Client: The target is a bacterial histidine kinase, with this sequence: MIVEFDRDLQDVLPRYLRGRQEDLGYLQLALTRKDFPSIEKISKRVADTAQKIGMTNLADIAKELVEHSMEHRQEECEAQVVKMRDFLTTVRPKFV

The starting binder is: MSEELTEEEVRALAKALWRLTRYMIREVREEGKREGKSEEEIEEMVAAVLDMFLQELDKLPSN

Folding the sequences together gives this model.
């Protein structure tokens, strides 16, 4: 997936994404434990940081995960975490 | 009067923080070259500045 990203932020992107891979691992663990409060907390942080850095696709994925976790929708949370993983593994920035 | 910042205001703060961080990165790279540091050493120092930016970004208020 090719996404436009601010060229000035190019140097931070690999480090930012590495942190989101760690969050993905925590989300996967929280899903197996049905720990919805943790899913909500982590997904809020992902949505917030993604919005601040301008990675809107990731922010949108995380915002939906927040909503599903607040409603304790296990299957929907699982599907959204898969979307997040797919995004993080396929994203290719086009620096503009 | 609201004490909360708008989403647009938080985004502007994040950009201002990044501009400061970019200046610091440029300064680190120039100083490292003057001192004869390897590119690897310089990139480690830049990585530390980027970590600081991400930590400060996390501290900005959420909308």
């Amino acid at each position: 997936m090719i996404v436009e990203f601010d060229r000035d932020l190019q140097d931070v992107l690999p480090r930012y994404l590495r942190g989101r891979q760690e969050d993905l691992g925590y989300l996967q663990l929280a899903l197996t434990r049905k720990d919805f409060p943790s899913i909500e907390k982590i997904s809020k942080r992902v949505a917030d940081t993604a919005q601040k850095i301008g990675m809107t696709n990731l922010a949108d994925i995380a915002k939906e995960l927040v909503e599903h976790s607040m409603e304790h929708r296990q299957e929907e949370c699982e599907a959204q975490v898969v979307k997040m993983r797919d995004f993080l593994t396929t994203v290719r920035p086009k620096f503009v | 009067m609201s004490e909360e910042l708008t989403e647009e205001e938080v985004r502007a703060l994040a950009k201002a923080l990044w501009r400061l961080t970019r200046y610091m990165i440029r300064e680190v790279r120039e100083e490292g070259k003057r001192e004869g540091k390897s590119e690897e050493e310089i990139e480690e120092m830049v990585a530390a500045v980027l970590d600081m930016f991400l930590q400060e970004l996390d501290k900005l208020p959420s909308n």

Consultant: Every structure and binding outcome here is a prediction from modelled complexes, not a measurement.

Client: If a binder with L57→M and L60→K were built, would it beat the starting design?

Consultant: Probably not; it is predicted to fall short. Position 57 is in the binder's second helix and 60 in the loop beyond. Neither design settles reliably on the target, so contacts cannot explain the difference.

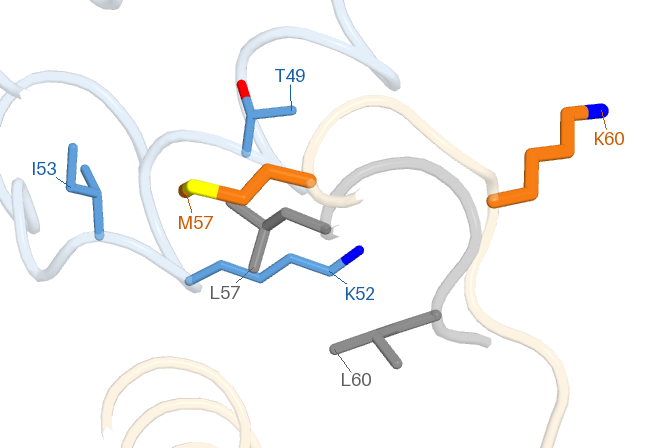
L57→M and L60→K beside target T49, K52 and I53, with old side chains gray, new ones orange and target residues blue. Each close-up shows one of several predicted models, with close polar atoms joined by dashes; only those that persist from model to model count as bonds in the text.

Client: How would R22→G in the first helix and D51→E in the second change the interaction?

Consultant: They are expected to weaken it. Glycine may loosen the first helix, but the binding arrangement is still too uncertain to offer an explanation.

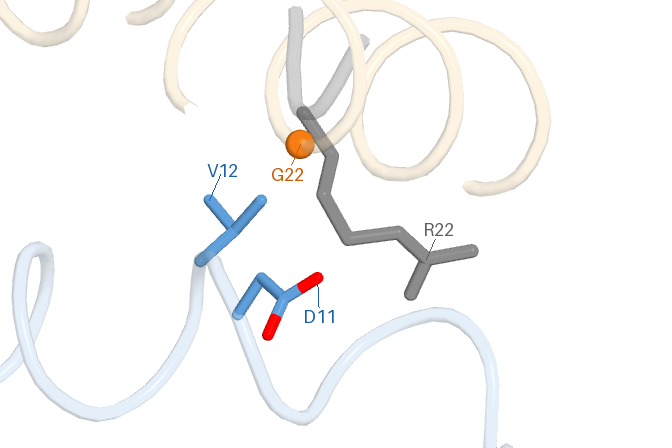
R22→G near target D11 and V12, with the old binder laid onto the new pose.

Client: Are E7→W and R22→I deleterious to binding?

Consultant: Yes, according to the prediction. Both trade charged side chains on the first helix for hydrophobic ones, and no dependable docking position emerges. The starting design remains the current lead.

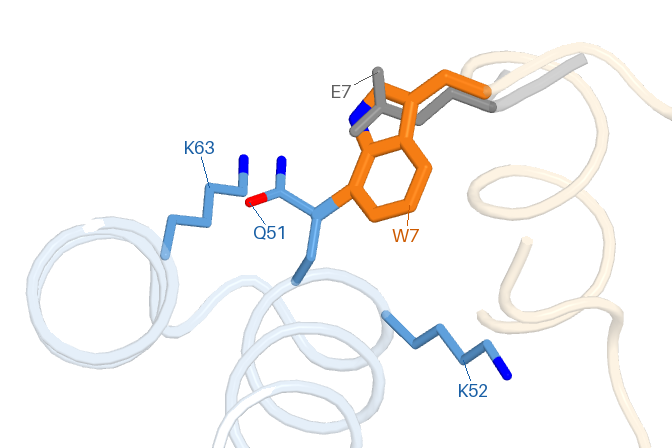
E7→W with target Q51, K52 and K63.

Client: Is complex formation favoured or disfavoured by A47→G and D58→E?

Consultant: Favoured in the model, and both mutations carry forward. There is now a credible pose, with both positions on the second helix touching the target. G47 makes a backbone hydrogen bond to target R15, while E58 rests against target R45 and T49. Losing a methyl group may let R15 approach the backbone, and glutamate reaches farther than aspartate toward a positively charged neighbour. Either could be responsible.

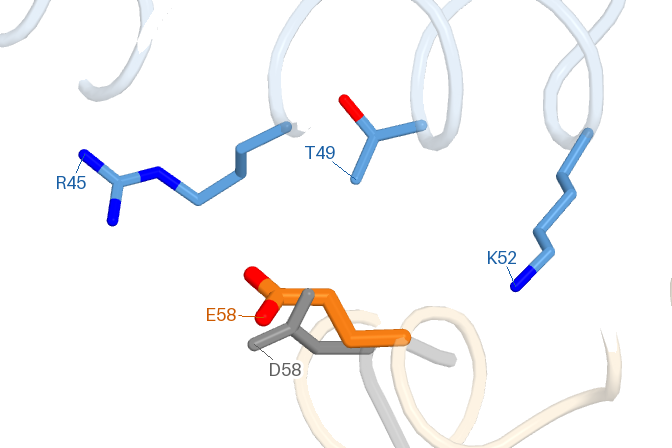
D58→E with target R45, T49 and K52.

Client: Do R22→L and I25→L strengthen or weaken that complex?

Consultant: They weaken the predicted complex. In the current lead, these first-helix residues do little directly: R22 grazes target D8, and I25 has no lasting contact. Yet the variant's placement becomes uncertain. Arginine may help near that acidic residue, though such sparse contacts explain little.

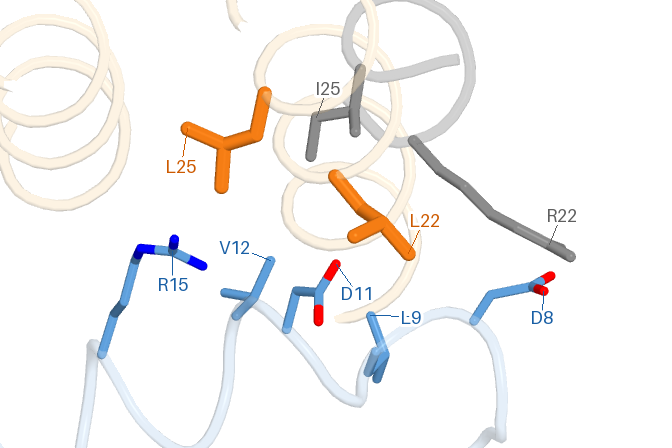
R22→L and I25→L with target D8, L9, D11, V12 and R15.

Client: Would a variant with V10→H and L57→N outbind the current lead?

Consultant: Probably not; it is predicted to fall far short. V10 on the first helix and L57 on the second both press against target K52, and L57 also hydrogen-bonds to it through the backbone. The variant has no reliable pose. Lysine has a long hydrocarbon stem, which plausibly suits nonpolar neighbours better than these polar replacements.

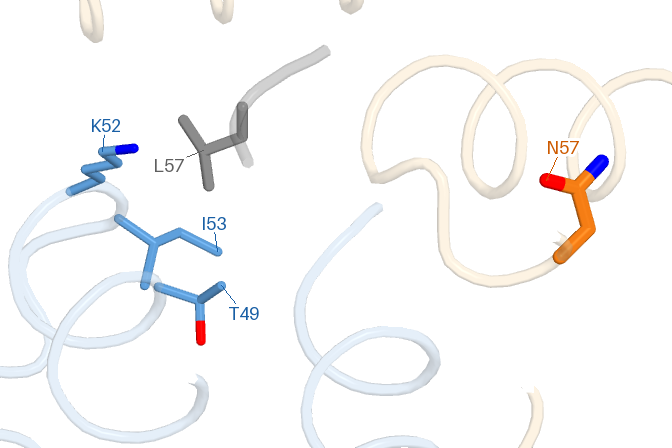
L57→N near target T49, K52 and I53, with the variant laid onto the earlier design's pose.

Client: How would R29→A and L57→Q change the interaction?

Consultant: They would weaken it greatly, the model suggests, again leaving no clear docking position. R29, on the first helix, has no persistent target contact to lose, so suspicion falls on removing leucine from beside target K52. That fits the previous round, although neither changes L57 alone.

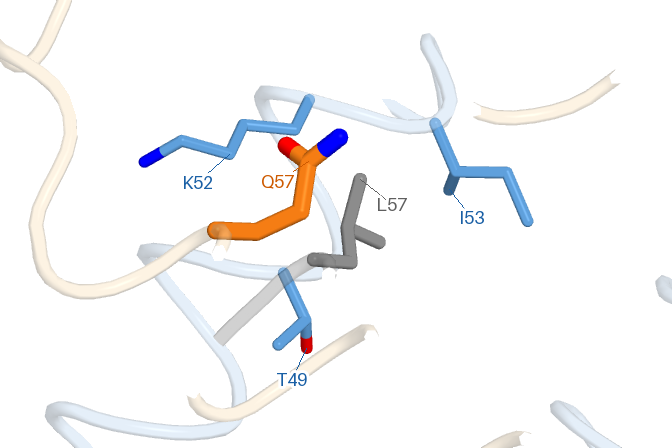
L57→Q with target T49, K52 and I53.

Client: Are W18→K and D51→W deleterious?

Consultant: Yes, severely so in the prediction, and the defined pose disappears. W18, on the first helix, lies against target D8, L9 and V12 and hydrogen-bonds to the D8 backbone. Binder D51 forms a salt bridge with target R15. Lysine lacks tryptophan's broad ring, and tryptophan lacks aspartate's charge, so two likely anchors go at once.

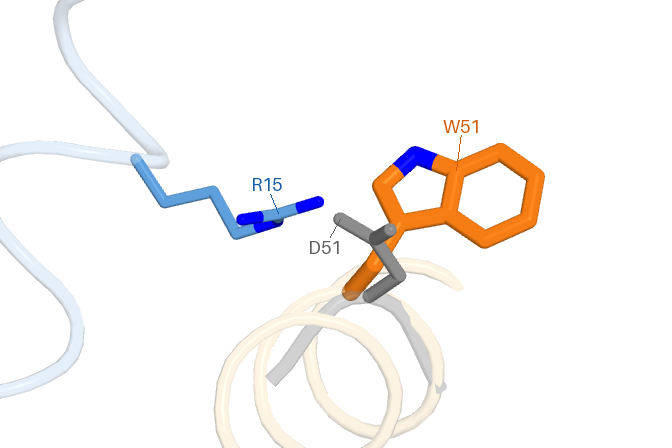
D51→W near target R15, with the variant laid onto the earlier design's pose.

Client: Is complex formation favoured by W18→P and P61→D?

Consultant: It is computed to be disfavoured, with no trustworthy placement. Proline removes the ring that covers target L9 and V12, cannot donate the hydrogen bond, and tends to disrupt helices. P61, in the final loop, only brushes target K52, making W18→P the likelier cause.

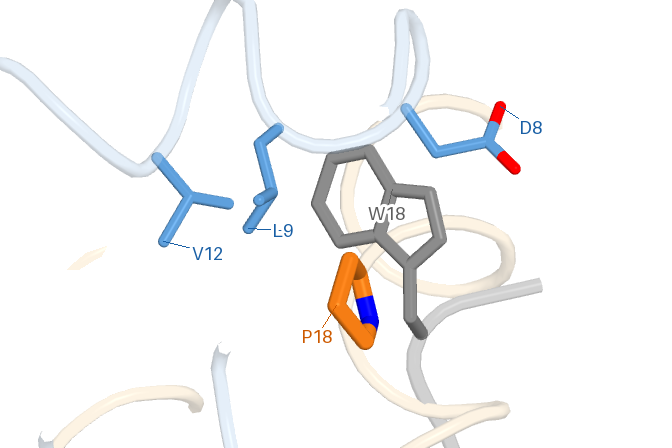
W18→P with target D8, L9 and V12.

Client: Do E44→R and L50→Q strengthen or weaken the complex?

Consultant: They strengthen it greatly in the prediction, and this becomes the current lead. Both are on the second helix. L50 sits against target V12 and R15; glutamine keeps that packing and adds a hydrogen bond to the backbone of target D11. Its methylene groups can fill the space while its amide finds a polar partner. That is an appealing explanation, but position 44 could contribute indirectly, despite making no steady contact before or after.

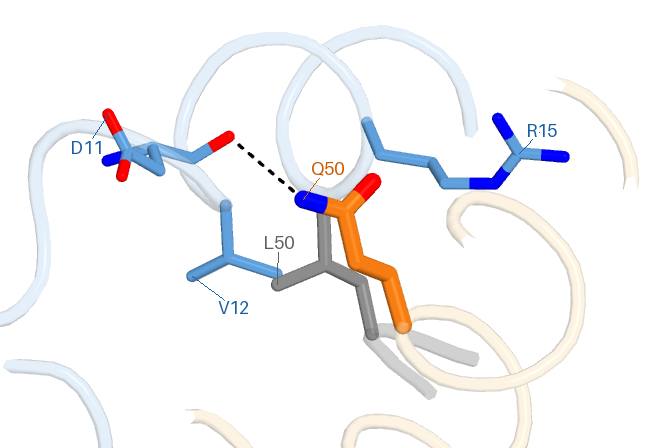
L50→Q with target D11, V12 and R15.

Client: If M1→S, E40→A and N63→V were added, would that variant bind better?

Consultant: Most likely, yes, by the prediction, so all three carry forward. Positions 1 and 63 are the chain's ends, and 40 is in the second helix. None holds a contact beforehand, and afterwards only V63 lightly touches target D48. The contacts do not account for the gain.

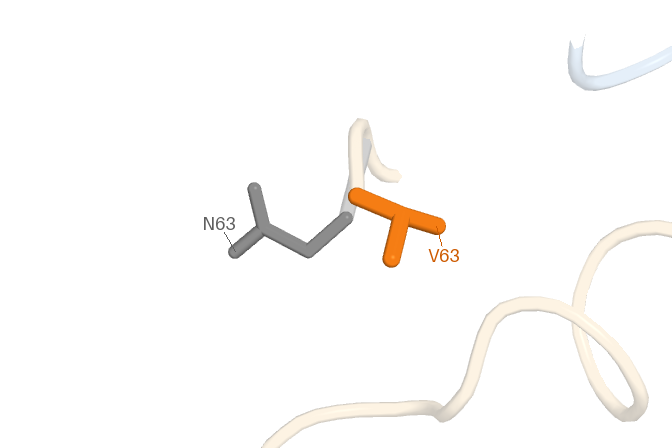
N63→V, with no target residue close enough to be drawn.

Client: How would R19→K and Q55→R change the interaction?

Consultant: They likely wouldn't change it; the predictions are about even, and the current lead stays. On the first helix, R19 has a salt bridge with target D8 that lysine does not keep. Position 55, on the second, stays out of steady contact. Meanwhile, binder R11 gains a salt bridge with target D6, and binder K15 packs against D6, which may compensate.

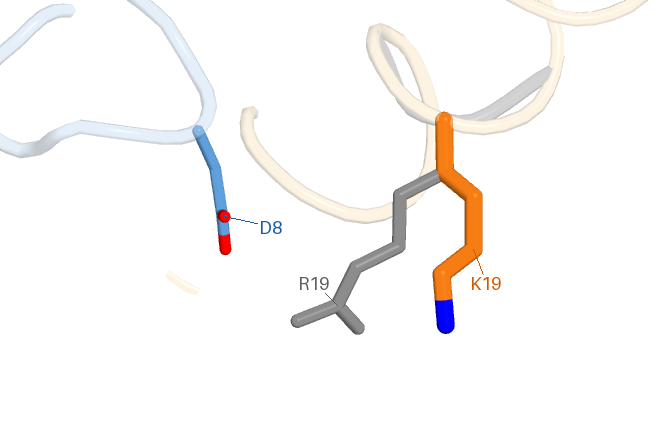
R19→K with target D8.

Client: Are V10→I, A14→P and E58→D deleterious?

Consultant: Yes, the predicted loss is large, and the pose becomes unreliable. V10 packs against target K52 and A14 skims it, while E58 lies against target R45 and T49 and makes a backbone hydrogen bond to K52. Proline could distort the first helix, isoleucine adds bulk, and aspartate shortens the reach at 58. Their effects cannot be separated.

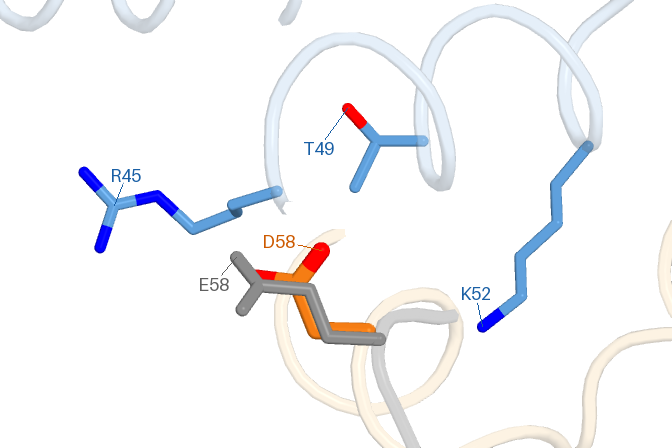
E58→D with target R45, T49 and K52.

Client: Is complex formation favoured or disfavoured by R11→I and K59→E?

Consultant: Strongly disfavoured in the model. On the first helix, isoleucine packs against target G54 just as arginine does. On the second, position 59 goes from no steady contact to grazing target K52, and binder L57 gains packing with target I53. These contacts do not explain the drop. One possibility is charge: both mutations make the binder more negative, and it faces acidic target residues such as D6 and D8.

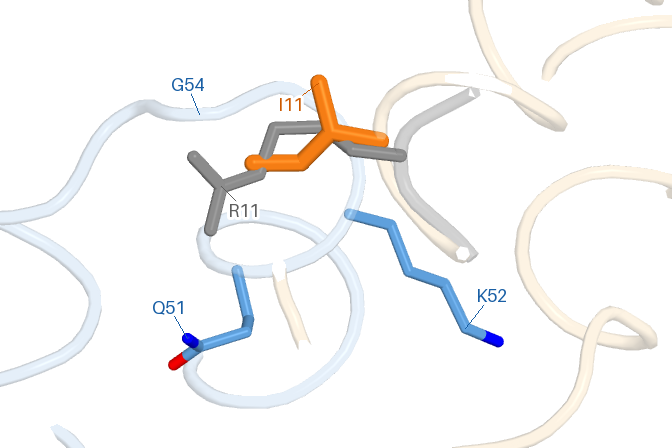
R11→I with target Q51, K52 and G54.

Client: Do D51→S and L54→I strengthen or weaken the complex?

Consultant: They are predicted to weaken it sharply. Serine gives up the salt bridge and hardly reaches target R15. One turn along the second helix, L54 contacts target V12, R15 and Y16, whereas isoleucine keeps only Y16, perhaps because it branches closer to the backbone.

Binder Q50 also loses its hydrogen bond to target D11 and its packing on V12, and binder R19 loses its bridge to target D8. New packing by binder K15 on target D6 and L9, and by W18 on target D11, apparently cannot make up for this.

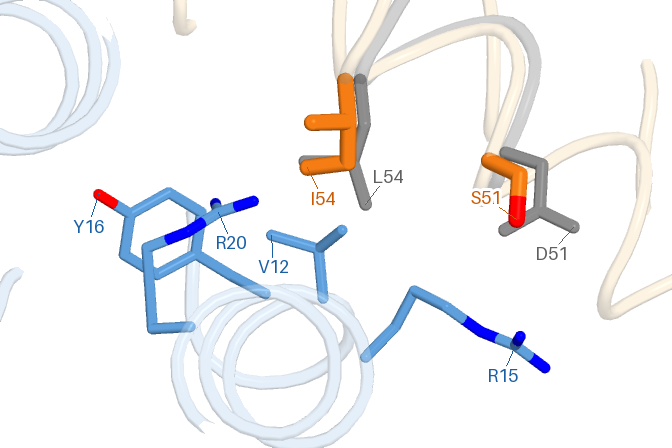
L54→I and D51→S with target V12, R15, Y16 and R20.

Client: Would a variant with E7→D and K15→N beat the current lead?

Consultant: Probably not; its predicted binding is much poorer. Both mutations shorten side chains on the first helix. E7 packs against and hydrogen-bonds to target Q51, which aspartate scarcely touches. K15 forms a salt bridge with target D6, while neutral asparagine holds no contact. Binder W18, L57 and V63 gain packing on target D8, I53 and Q51 respectively, but the lost reach and charge seem to matter more.

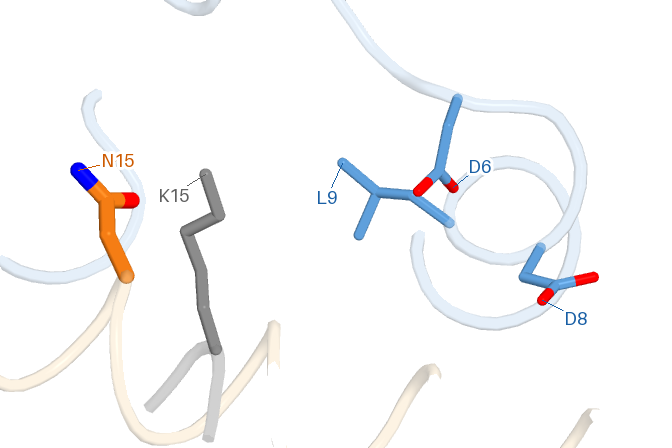
K15→N with target D6, D8 and L9.

Client: How would R19→H and D51→E change the interaction?

Consultant: They are expected to weaken it greatly. Histidine replaces the salt bridge to target D8 with a hydrogen bond and packing. Glutamate keeps the bridge to target R15 but loses aspartate's packing there.

Binder W18 shifts onto target D6 and D8, losing V12 and its hydrogen bond to the D8 backbone. Binder G47 loses its bond to target R15, while A14 gains packing on target K52. Since round 12 tolerates losing the R19 bridge, this wider rearrangement may be the real cost.

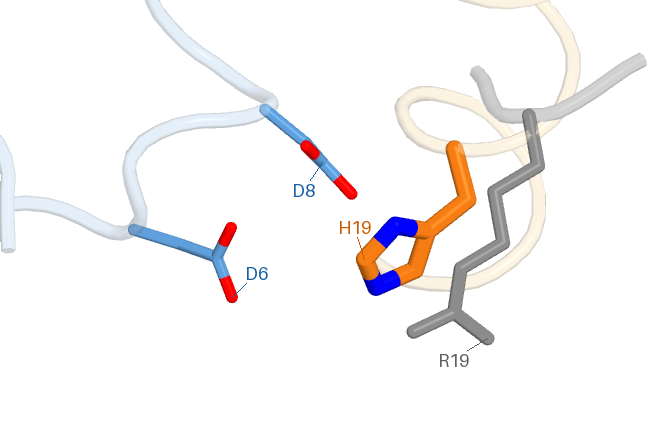
R19→H with target D6 and D8.

Client: Which design comes out best overall?

Consultant: The one from round 11, carrying M1→S, E40→A, E44→R, A47→G, L50→Q, D58→E and N63→V. It has a confidently modelled interface and far better predicted binding than the start. Its sequence is: SSEELTEEEVRALAKALWRLTRYMIREVREEGKREGKSEAEIERMVGAVQDMFLQELEKLPSV

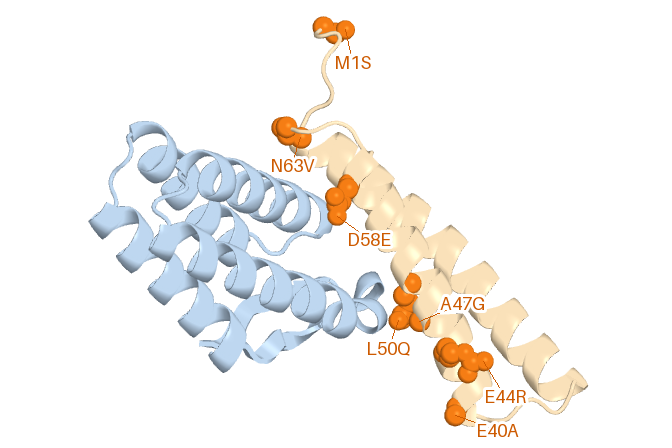
The whole final complex, with the target pale blue, the binder pale orange and side chains that differ from the start as orange spheres.

Client: What does this target want from a binder?

Consultant: The predictions favour hydrophobic cover for target V12, supplied by binder W18, F53 and L54, with W18 also reaching target L9 and L54 reaching Y16. Around target R15, they favour a short acid at binder position 51, glycine at 47, and glutamine at 50, which combines packing with a hydrogen bond to the target backbone.

Target K52 is the other focus, held between nonpolar binder V10, L57 and L60, with backbone hydrogen bonds from positions 57, 58 and 60. At the edges, the favoured design has glutamates at 7 and 58, reaching target Q51 and R45, and positive K15 and R19 facing target D6 and D8. Binder R11 rests on target G54, and S62 hydrogen-bonds to target D48.

The predictions argue against proline in the first helix, polar replacements for L57, removing W18, and shortening the edge side chains. Even conservative swaps such as D51→E and L54→I appear in much poorer variants. Because every round combines mutations, these preferences for individual positions remain inferences.